Student: The target is a ribosomal protein/NADH dehydrogenase domain-containing protein from Hypocreales.

Target sequence: MSAKFAFAKSLKEVRFLFCQTSEQSAAVRSFLTKQYPAIKQANPNTPILLREAAGTLPKVYARFDFGTEKSQSLEGLSDKQIEDTVSGLVTKA

Starting nanobody, numbered sequentially along the chain: QVQLQESGGGLVQPGGSLRLSCAASGFTFSTSTMYWVRQAPEKGLEWVSTIIALLGAAYYKDSVKGRFTVSRDNAKNTLYLQMNSLKPEDAAQYYCATEAEYGGRAGTYRGQGTQVTVSS

A model of the two together, with the target as the first chain:
């Protein structure tokens, strides 16, 4: 169990956008394969939407209370960089 | 409106098998990520398995990997969980679930659950 992905209370949803086949999304697919179980187990009541679309560039969105939304491109990031980026986005209010 | 109805639970001996079903309606099942969670009386909600729609990839909690298989039948709008080699620690209320947007709002939707009991 990883405390690194304990979601902020104000977080209402996380959305990952990525392509199911492209090289640009390969690291995001690898990250999800490795870390989705831990993330979902730590946060079973918070929606995690996995949005697959052909040709789309990888991106993560976090929506908080009062409609506030933050997002980060995941293009060009390594697995570790994606992990750190996602953790920072979802654990901060 | 999202509706999920689990079935197939029951009493089984250790090492036995059960197949859970989840009938879905009120959303586009074929493009939705579906998953199973479970809850034992003195424990919080525990994620068990996820199957995503387009890629078809399945993910499992480590303790059930190799014993449980999640699958879906899009023609019947039904999610399945085949549970083999059941252990006492698998006893729980099992819920199927989805994350979906309705009216522009994302939410987690679960059924009422089906009880799995493992005892000799």
């Amino acid at each position: 169990m990883s405390a690194k992905f304990a979601f902020a209370k104000s977080l209402k949803e996380v959305r990952f956008l990525f392509c199911q086949t492209s090289e640009q999304s390969a690291a995001v697919r690898s990250f999800l394969t490795k870390q989705y179980p831990a993330i979902k187990q730590a946060n079973p009541n918070t929606p995690i939407l996995l949005r697959e679309a052909a040709g789309t560039l990888p991106k993560v969105y976090a929506r908080f209370d009062f409609g506030t939304e933050k997002s980060q491109s995941l293009e060009g990031l390594s697995d570790k960089q994606i992990e750190d980026t996602v953790s920072g986005l979802v654990t901060k209010a | 409106q999202v509706q999920l109805q689990e079935s197939g639970g029951g009493l089984v001996q250790p090492g036995g098998s059960l197949r859970l079903s989840c009938a879905a309606s009120g959303f586009t099942f074929s493009t939705s990520t579906m998953y199973w969670v479970r809850q034992a009386p003195e424990k919080g909600l525990e994620w068990v398995s996820t199957i995503i729609a387009l890629l078809g990839a399945a993910y499992y909690k480590d303790s059930v990997k190799g014993r449980f298989t999640v699958s879906r039948d899009n023609a019947k709008n039904t999610l399945y969980l085949q549970m083999n080699s059941l252990k006492p620690e698998d006893a729980a209320q099992y819920y199927c679930a989805t994350e979906a947007e309705y009216g522009g709002r994302a939410g987690t939707y679960r059924g009422q659950g089906t009880q799995v009991t493992v005892s000799s």

All structures and outcomes here are predicted, and none is measured.

Is Tyr35Trp in the binder harmful or helpful to the complex?

Tutor: Harmful, by prediction, so the starting design remains our reference, the best design so far. Tyr35, in CDR1, lies against target Lys40 and hydrogen-bonds to it. With tryptophan, no reliable binding arrangement emerges. The larger ring and the missing hydroxyl are both possible causes.

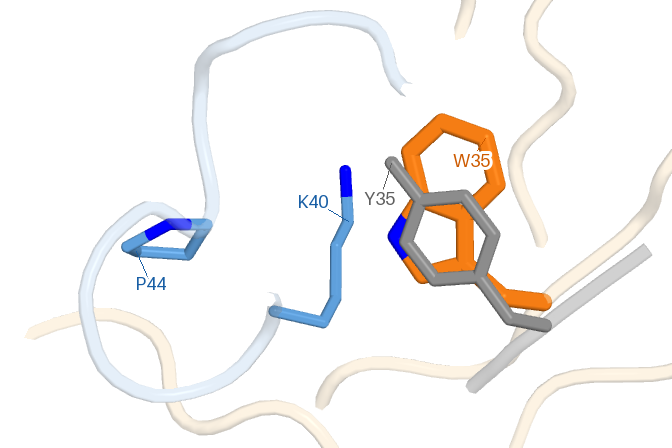
Tyr35Trp, with the old side chain in gray, the new one in orange, and target Lys40 and Pro44 in blue. In every panel, a dashed line is a polar contact in that particular model; some don't hold up in repeat predictions, and the text doesn't count them.

Student: How does Ala106Gly change affinity for the target?

Tutor: It is predicted to leave it about unchanged, and the reference stays. Ala106, in CDR3, rests against target Glu13, whereas glycine makes a backbone hydrogen bond to it. Binder Glu99 gains contact with target Ile48, but binder Arg105 comes close to target Arg63. Repulsion between those positive charges may offset the gains.

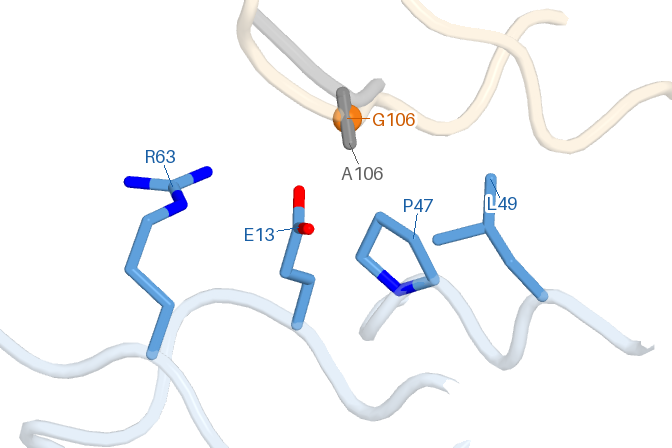
Ala106Gly with target Glu13, Pro47, Leu49 and Arg63.

Student: Is the Ala106Ser variant an improvement over the reference?

Tutor: No, its predicted binding is on par, so alanine stays. Serine adds a hydroxyl and replaces the packing against target Glu13 with a hydrogen bond. Polar groups give up bonds to water when they pair, which may explain the even trade.

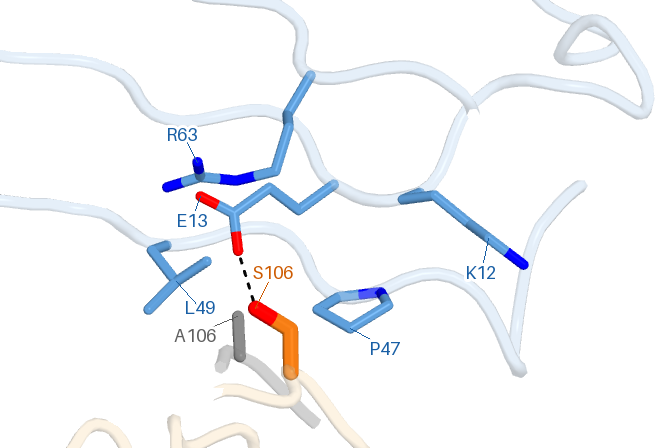
Ala106Ser with target Lys12, Glu13, Pro47, Leu49 and Arg63.

Student: Does Leu54Ile help or harm the complex?

Tutor: Neither; it is computed to be roughly neutral and is not kept. Leu54, in CDR2, touches target Glu52 and forms a backbone hydrogen bond with it. Isoleucine, which branches closer to the backbone, only grazes that residue. A new salt bridge between binder Glu101 and target Arg51 may compensate.

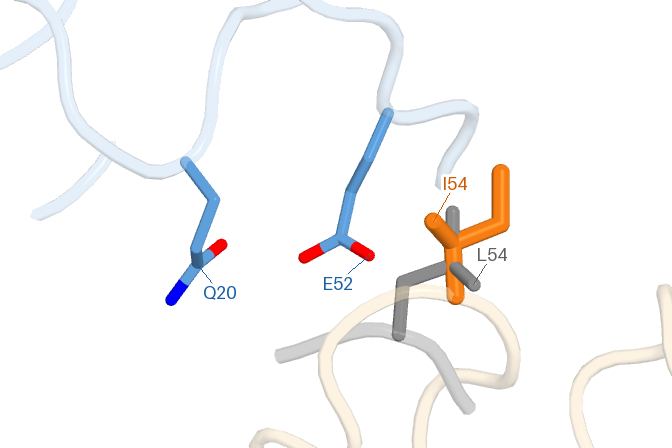
Leu54Ile with target Gln20 and Glu52.

Student: What does Glu99Asp do to affinity?

Tutor: It is predicted to raise it, and this variant becomes the reference. Glu99, in CDR3, forms a salt bridge with target Lys40 and sits against target Pro47. Aspartate, one methylene shorter, keeps both and adds a hydrogen bond to the backbone of target Ile48. The shorter reach seems to suit this site.

The surroundings shift too. Binder Leu55 meets target Arg29, binder Tyr59 meets target Pro37, and binder Glu101 pairs with target Arg51. Meanwhile, target Tyr36 loses its packing with binder Trp47 and Tyr59 and its hydrogen bond with binder Thr50. The gain may therefore involve more than one bond.

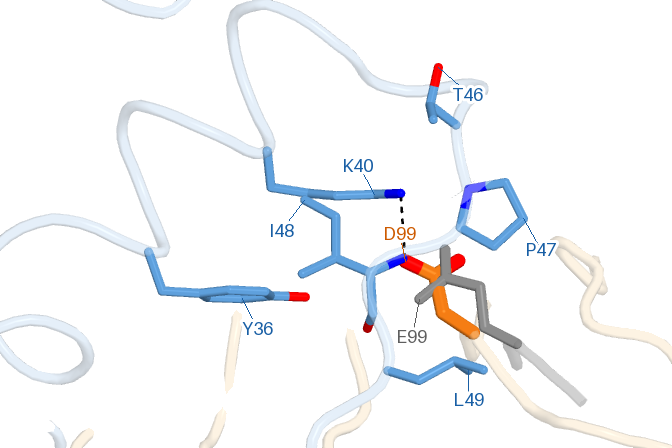
Glu99Asp with target Tyr36, Lys40, Pro47 and Ile48.

Student: Does Gly107Ile improve on this reference?

Tutor: No, it is predicted to be level with it, so glycine stays. Gly107, in CDR3, just brushes target Pro47, and isoleucine finds no lasting partner. Binder Trp47 and Thr50 recover their contacts with target Tyr36, and binder Tyr59 reaches target Leu32. However, binder Tyr35 loses its hydrogen bond to target Lys40, and binder Leu55 leaves target Arg29. These changes appear to balance.

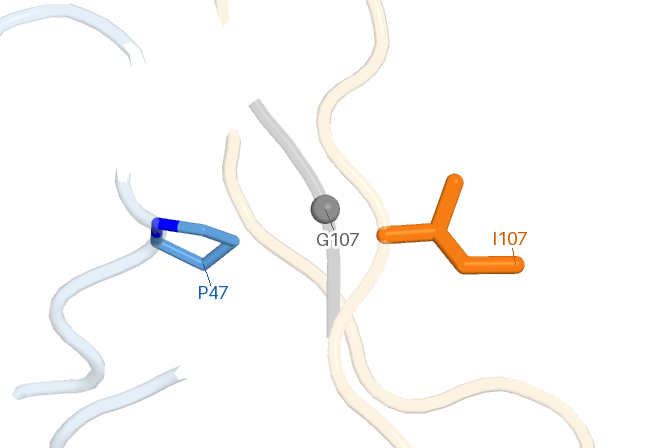
Gly107Ile with target Pro47.

Student: Is Asp99Asn harmful or helpful?

Tutor: Harmful in the prediction, and aspartate is retained. Asparagine is nearly the same size but uncharged, so it cannot form the salt bridge with target Lys40. The variant cannot be placed on the target with confidence. That suggests the charge matters, beyond shape and hydrogen bonding.

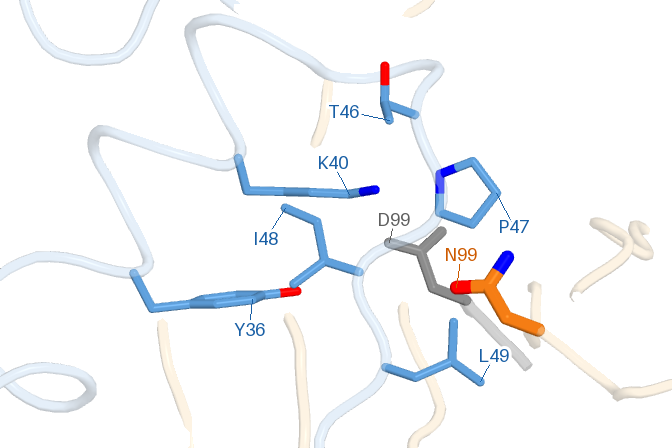
Asp99Asn with target Tyr36, Lys40, Pro47 and Ile48.

Student: How does Ala106Gly change affinity now that the binder has Asp99?

Tutor: It is expected to raise it, making Glu99Asp+Ala106Gly the reference. Alanine here lies against target Glu13 and Leu49. Glycine instead makes backbone hydrogen bonds to target Glu13 and Arg63, and binder Thr50 regains its bond to target Tyr36.

Glycine's flexibility may let the loop present its backbone more favorably. The same mutation is neutral in the starting design, where it brings two arginines together, so its value depends on the surrounding sequence.

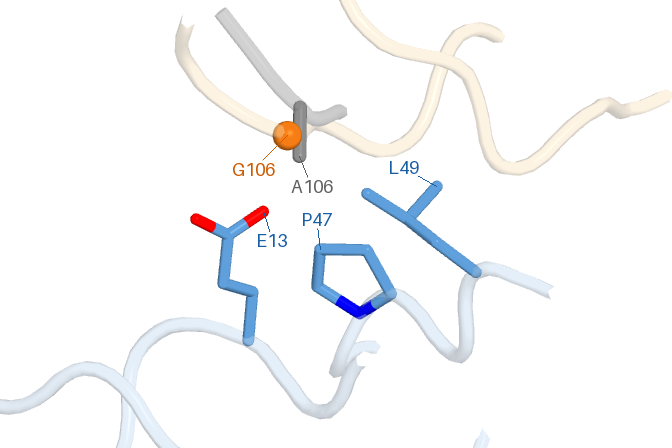
Ala106Gly with target Glu13, Pro47 and Leu49.

Student: Is the Ile52Leu variant an improvement over the reference?

Tutor: Yes, a predicted improvement, and it is carried forward. Ile52, in CDR2, contacts target Tyr36 and Leu50. Leucine keeps target Leu50 and trades the helix residue Tyr36 for the target's strand residues Phe18 and Glu52.

Binder Thr33 gains a hydrogen bond to the backbone of target Leu50, binder Ala53 gains a backbone bond to target Glu52, and binder Trp47 shifts its packing from target Gln41 to Tyr36. Binder Leu54 lets go of target Leu50 and Arg51. Since the two side chains are isomers, leucine's branching probably seats CDR2 better against the strands.

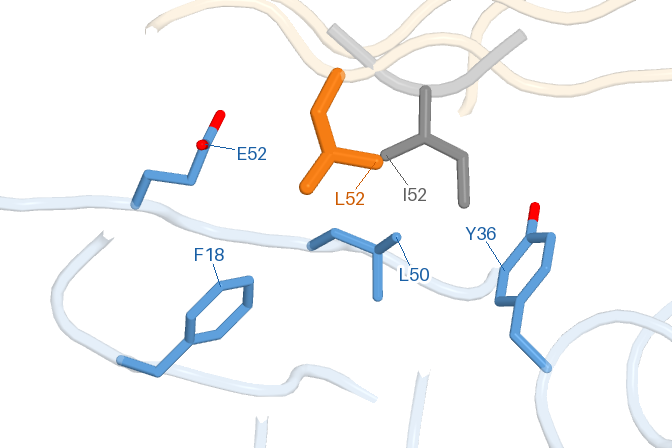
Ile52Leu with target Phe18, Tyr36, Leu50 and Glu52.

Student: With Leu52 in the binder, is Leu54Ile helpful or harmful?

Tutor: Neither; the prediction is again roughly neutral, and Leu54 stays. Both residues lie against target Gln20 and Glu52 and make the backbone hydrogen bond to the latter. Branching appears to matter much less here than at binder position 52.

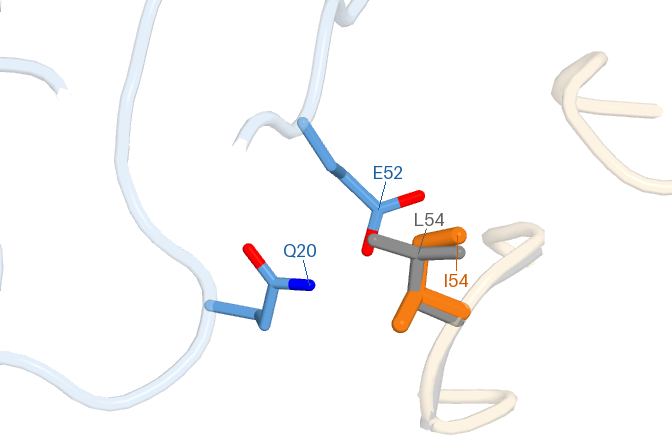
Leu54Ile with target Gln20 and Glu52.

Student: How does Gly107Tyr affect affinity?

Tutor: It is predicted to lower it sharply, so it is dropped. Tyrosine, like glycine, hardly reaches target Pro47. Binder Trp47 gains contact with target Gln41, but target Lys40 loses its salt bridge with binder Asp99 and both its packing and hydrogen bond with binder Tyr35. Since isoleucine is tolerated here, glycine is not essential; the larger aromatic ring may displace the loop and disturb the grip on that lysine.

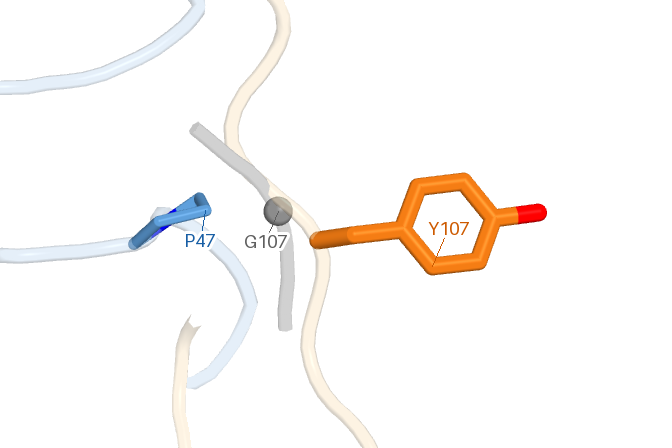
Gly107Tyr with target Pro47.

Student: Is the Leu52Phe variant better than the reference?

Tutor: No, it is a large step backward in predicted binding. Phenylalanine keeps target Leu50 but exchanges target Phe18 and Glu52 for the helix residues Leu32 and Tyr36. Binder Tyr59 loses those same two helix contacts, and binder Thr33 loses its bond to the target Leu50 backbone. The ring seems too bulky for leucine's place and may crowd out its neighbor.

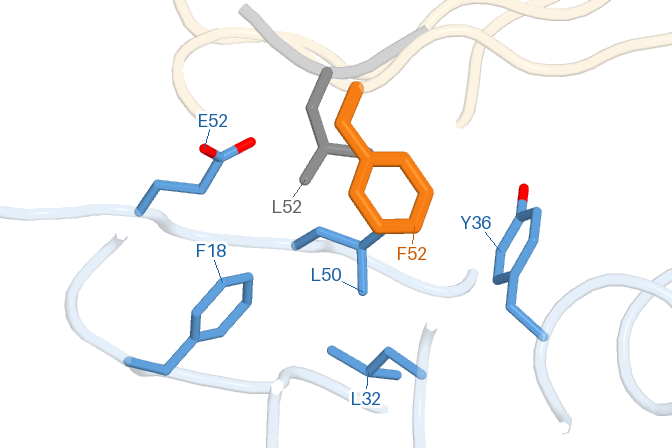
Leu52Phe with target Phe18, Leu32, Tyr36, Leu50 and Glu52.

Student: Does Leu52Lys harm or help the complex?

Tutor: It is predicted to harm it badly, so leucine remains. No dependable complex emerges whose contacts could be compared. Although target Glu52 offers an opposite charge nearby, leucine also lies against the nonpolar target residues Phe18 and Leu50, and burying a charge there is probably costly.

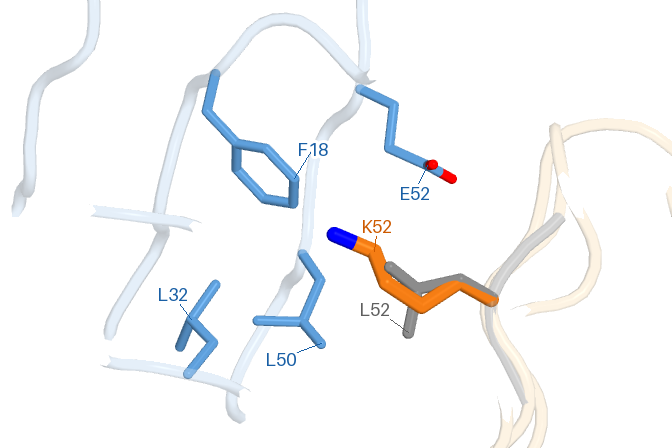
Leu52Lys laid onto the reference's pose, with target Phe18, Leu32, Leu50 and Glu52.

Student: How does Thr108Val change affinity?

Tutor: It raises the predicted affinity and joins the reference. Thr108, in CDR3, only skims the target loop of Asn45, Thr46 and Pro47. Valine has a similar shape, with a methyl replacing the hydroxyl, and settles against all three.

In the binder's framework, Leu45 gains a backbone hydrogen bond to target Gln41, and Arg110 bonds to the backbone of target Pro44. Packing is lost between binder Asp99 and target Leu49, and between binder Arg105 and target Arg63. A nonpolar side chain sheds water more easily, which may allow the closer fit against the loop.

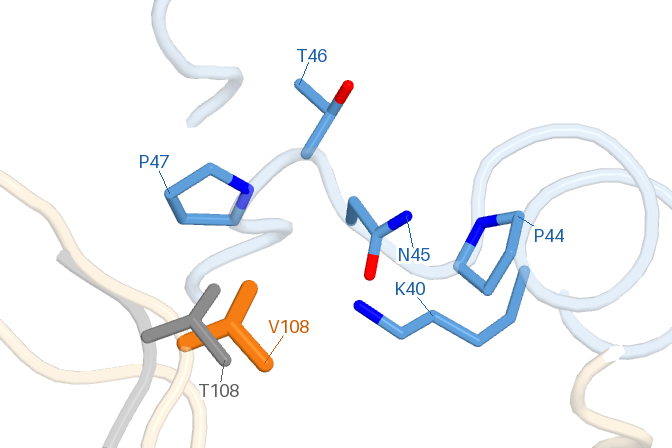
Thr108Val with target Lys40, Pro44, Asn45, Thr46 and Pro47.

Student: Is the Asp99Lys variant an improvement?

Tutor: No, it is predicted to bind far worse and is discarded. The reference's aspartate pairs with target Lys40, touches target Pro47 and Ile48, and bonds to the latter's backbone. The lysine variant has no trustworthy placement, plausibly because it sets a positive charge against target Lys40.

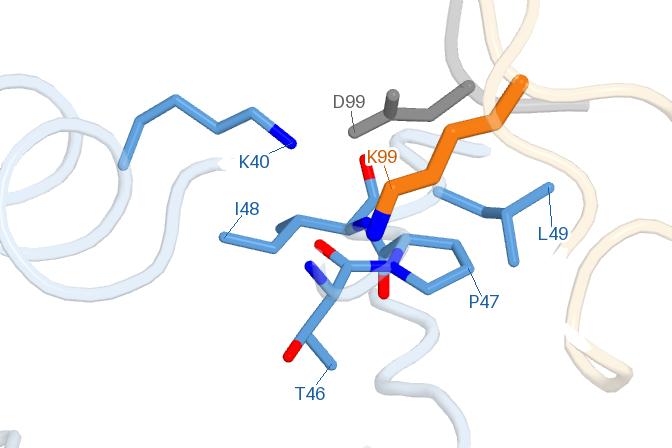
Asp99Lys laid onto the reference's pose, with target Lys40, Pro47 and Ile48.

Student: Is Asp99Glu harmful or helpful to the complex?

Tutor: Very harmful, by prediction, so aspartate stays. Glutamate makes the same contacts with target Lys40, Pro47 and Ile48, including the bond to the backbone, so the local contacts do not explain the result. Farther away, binder Thr33 loses packing with target Leu50, binder Leu45 its bond to target Gln41, and binder Val108 its contact with target Thr46. The extra length may nudge the whole binder out of position.

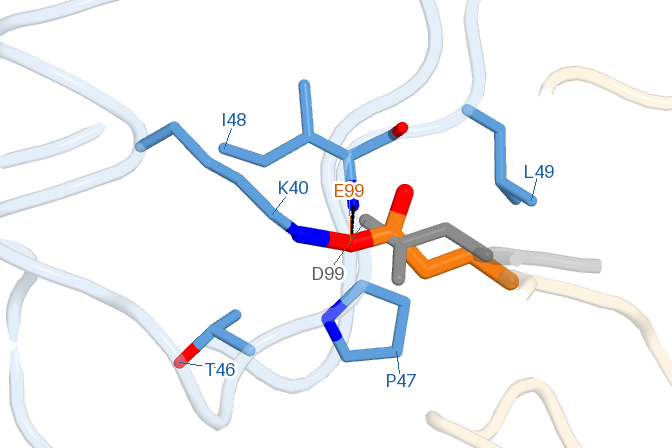
Asp99Glu with target Lys40, Thr46, Pro47 and Ile48.

Student: Which design is best overall?

Tutor: Ile52Leu+Glu99Asp+Ala106Gly+Thr108Val, which is predicted to bind far better than the starting design and has a confidently modelled interface.

Its sequence is: QVQLQESGGGLVQPGGSLRLSCAASGFTFSTSTMYWVRQAPEKGLEWVSTILALLGAAYYKDSVKGRFTVSRDNAKNTLYLQMNSLKPEDAAQYYCATDAEYGGRGGVYRGQGTQVTVSS

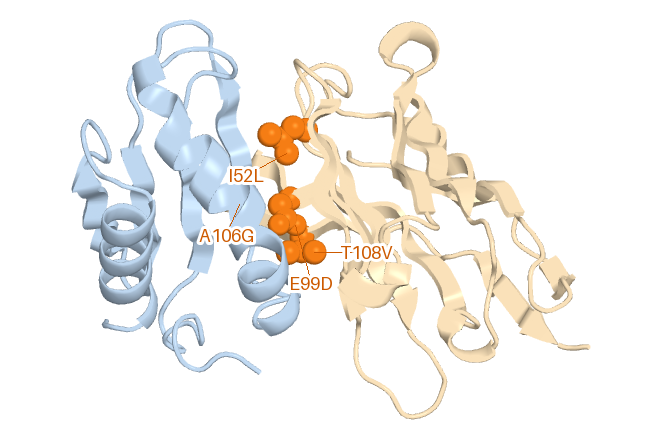
The whole final complex, with the target in pale blue, the binder in pale orange and the side chains that differ from the start as orange spheres.

Student: What does this target want from a binder?

Tutor: The predictions favor holding target Lys40 with binder Tyr35 and a short acid, Asp99. At binder position 52 they favor leucine, a medium-sized nonpolar residue that fits against target Phe18 and Leu50. In CDR3 they also favor valine at 108 against the target loop, and glycine at 106 for backbone bonding, once Asp99 is present.

Binder Trp47, Thr50 and Tyr59 cover the target helix around Tyr36, and binder Glu101 pairs with target Arg51, though no variant tests those positions. Binder position 54 accepts leucine or isoleucine, and 107 glycine or isoleucine.

The predictions argue against tryptophan at binder position 35, phenylalanine or lysine at 52, tyrosine at 107, and neutralizing, reversing or lengthening the acid at 99. Overall, they favor small adjustments of shape and polarity over added bulk.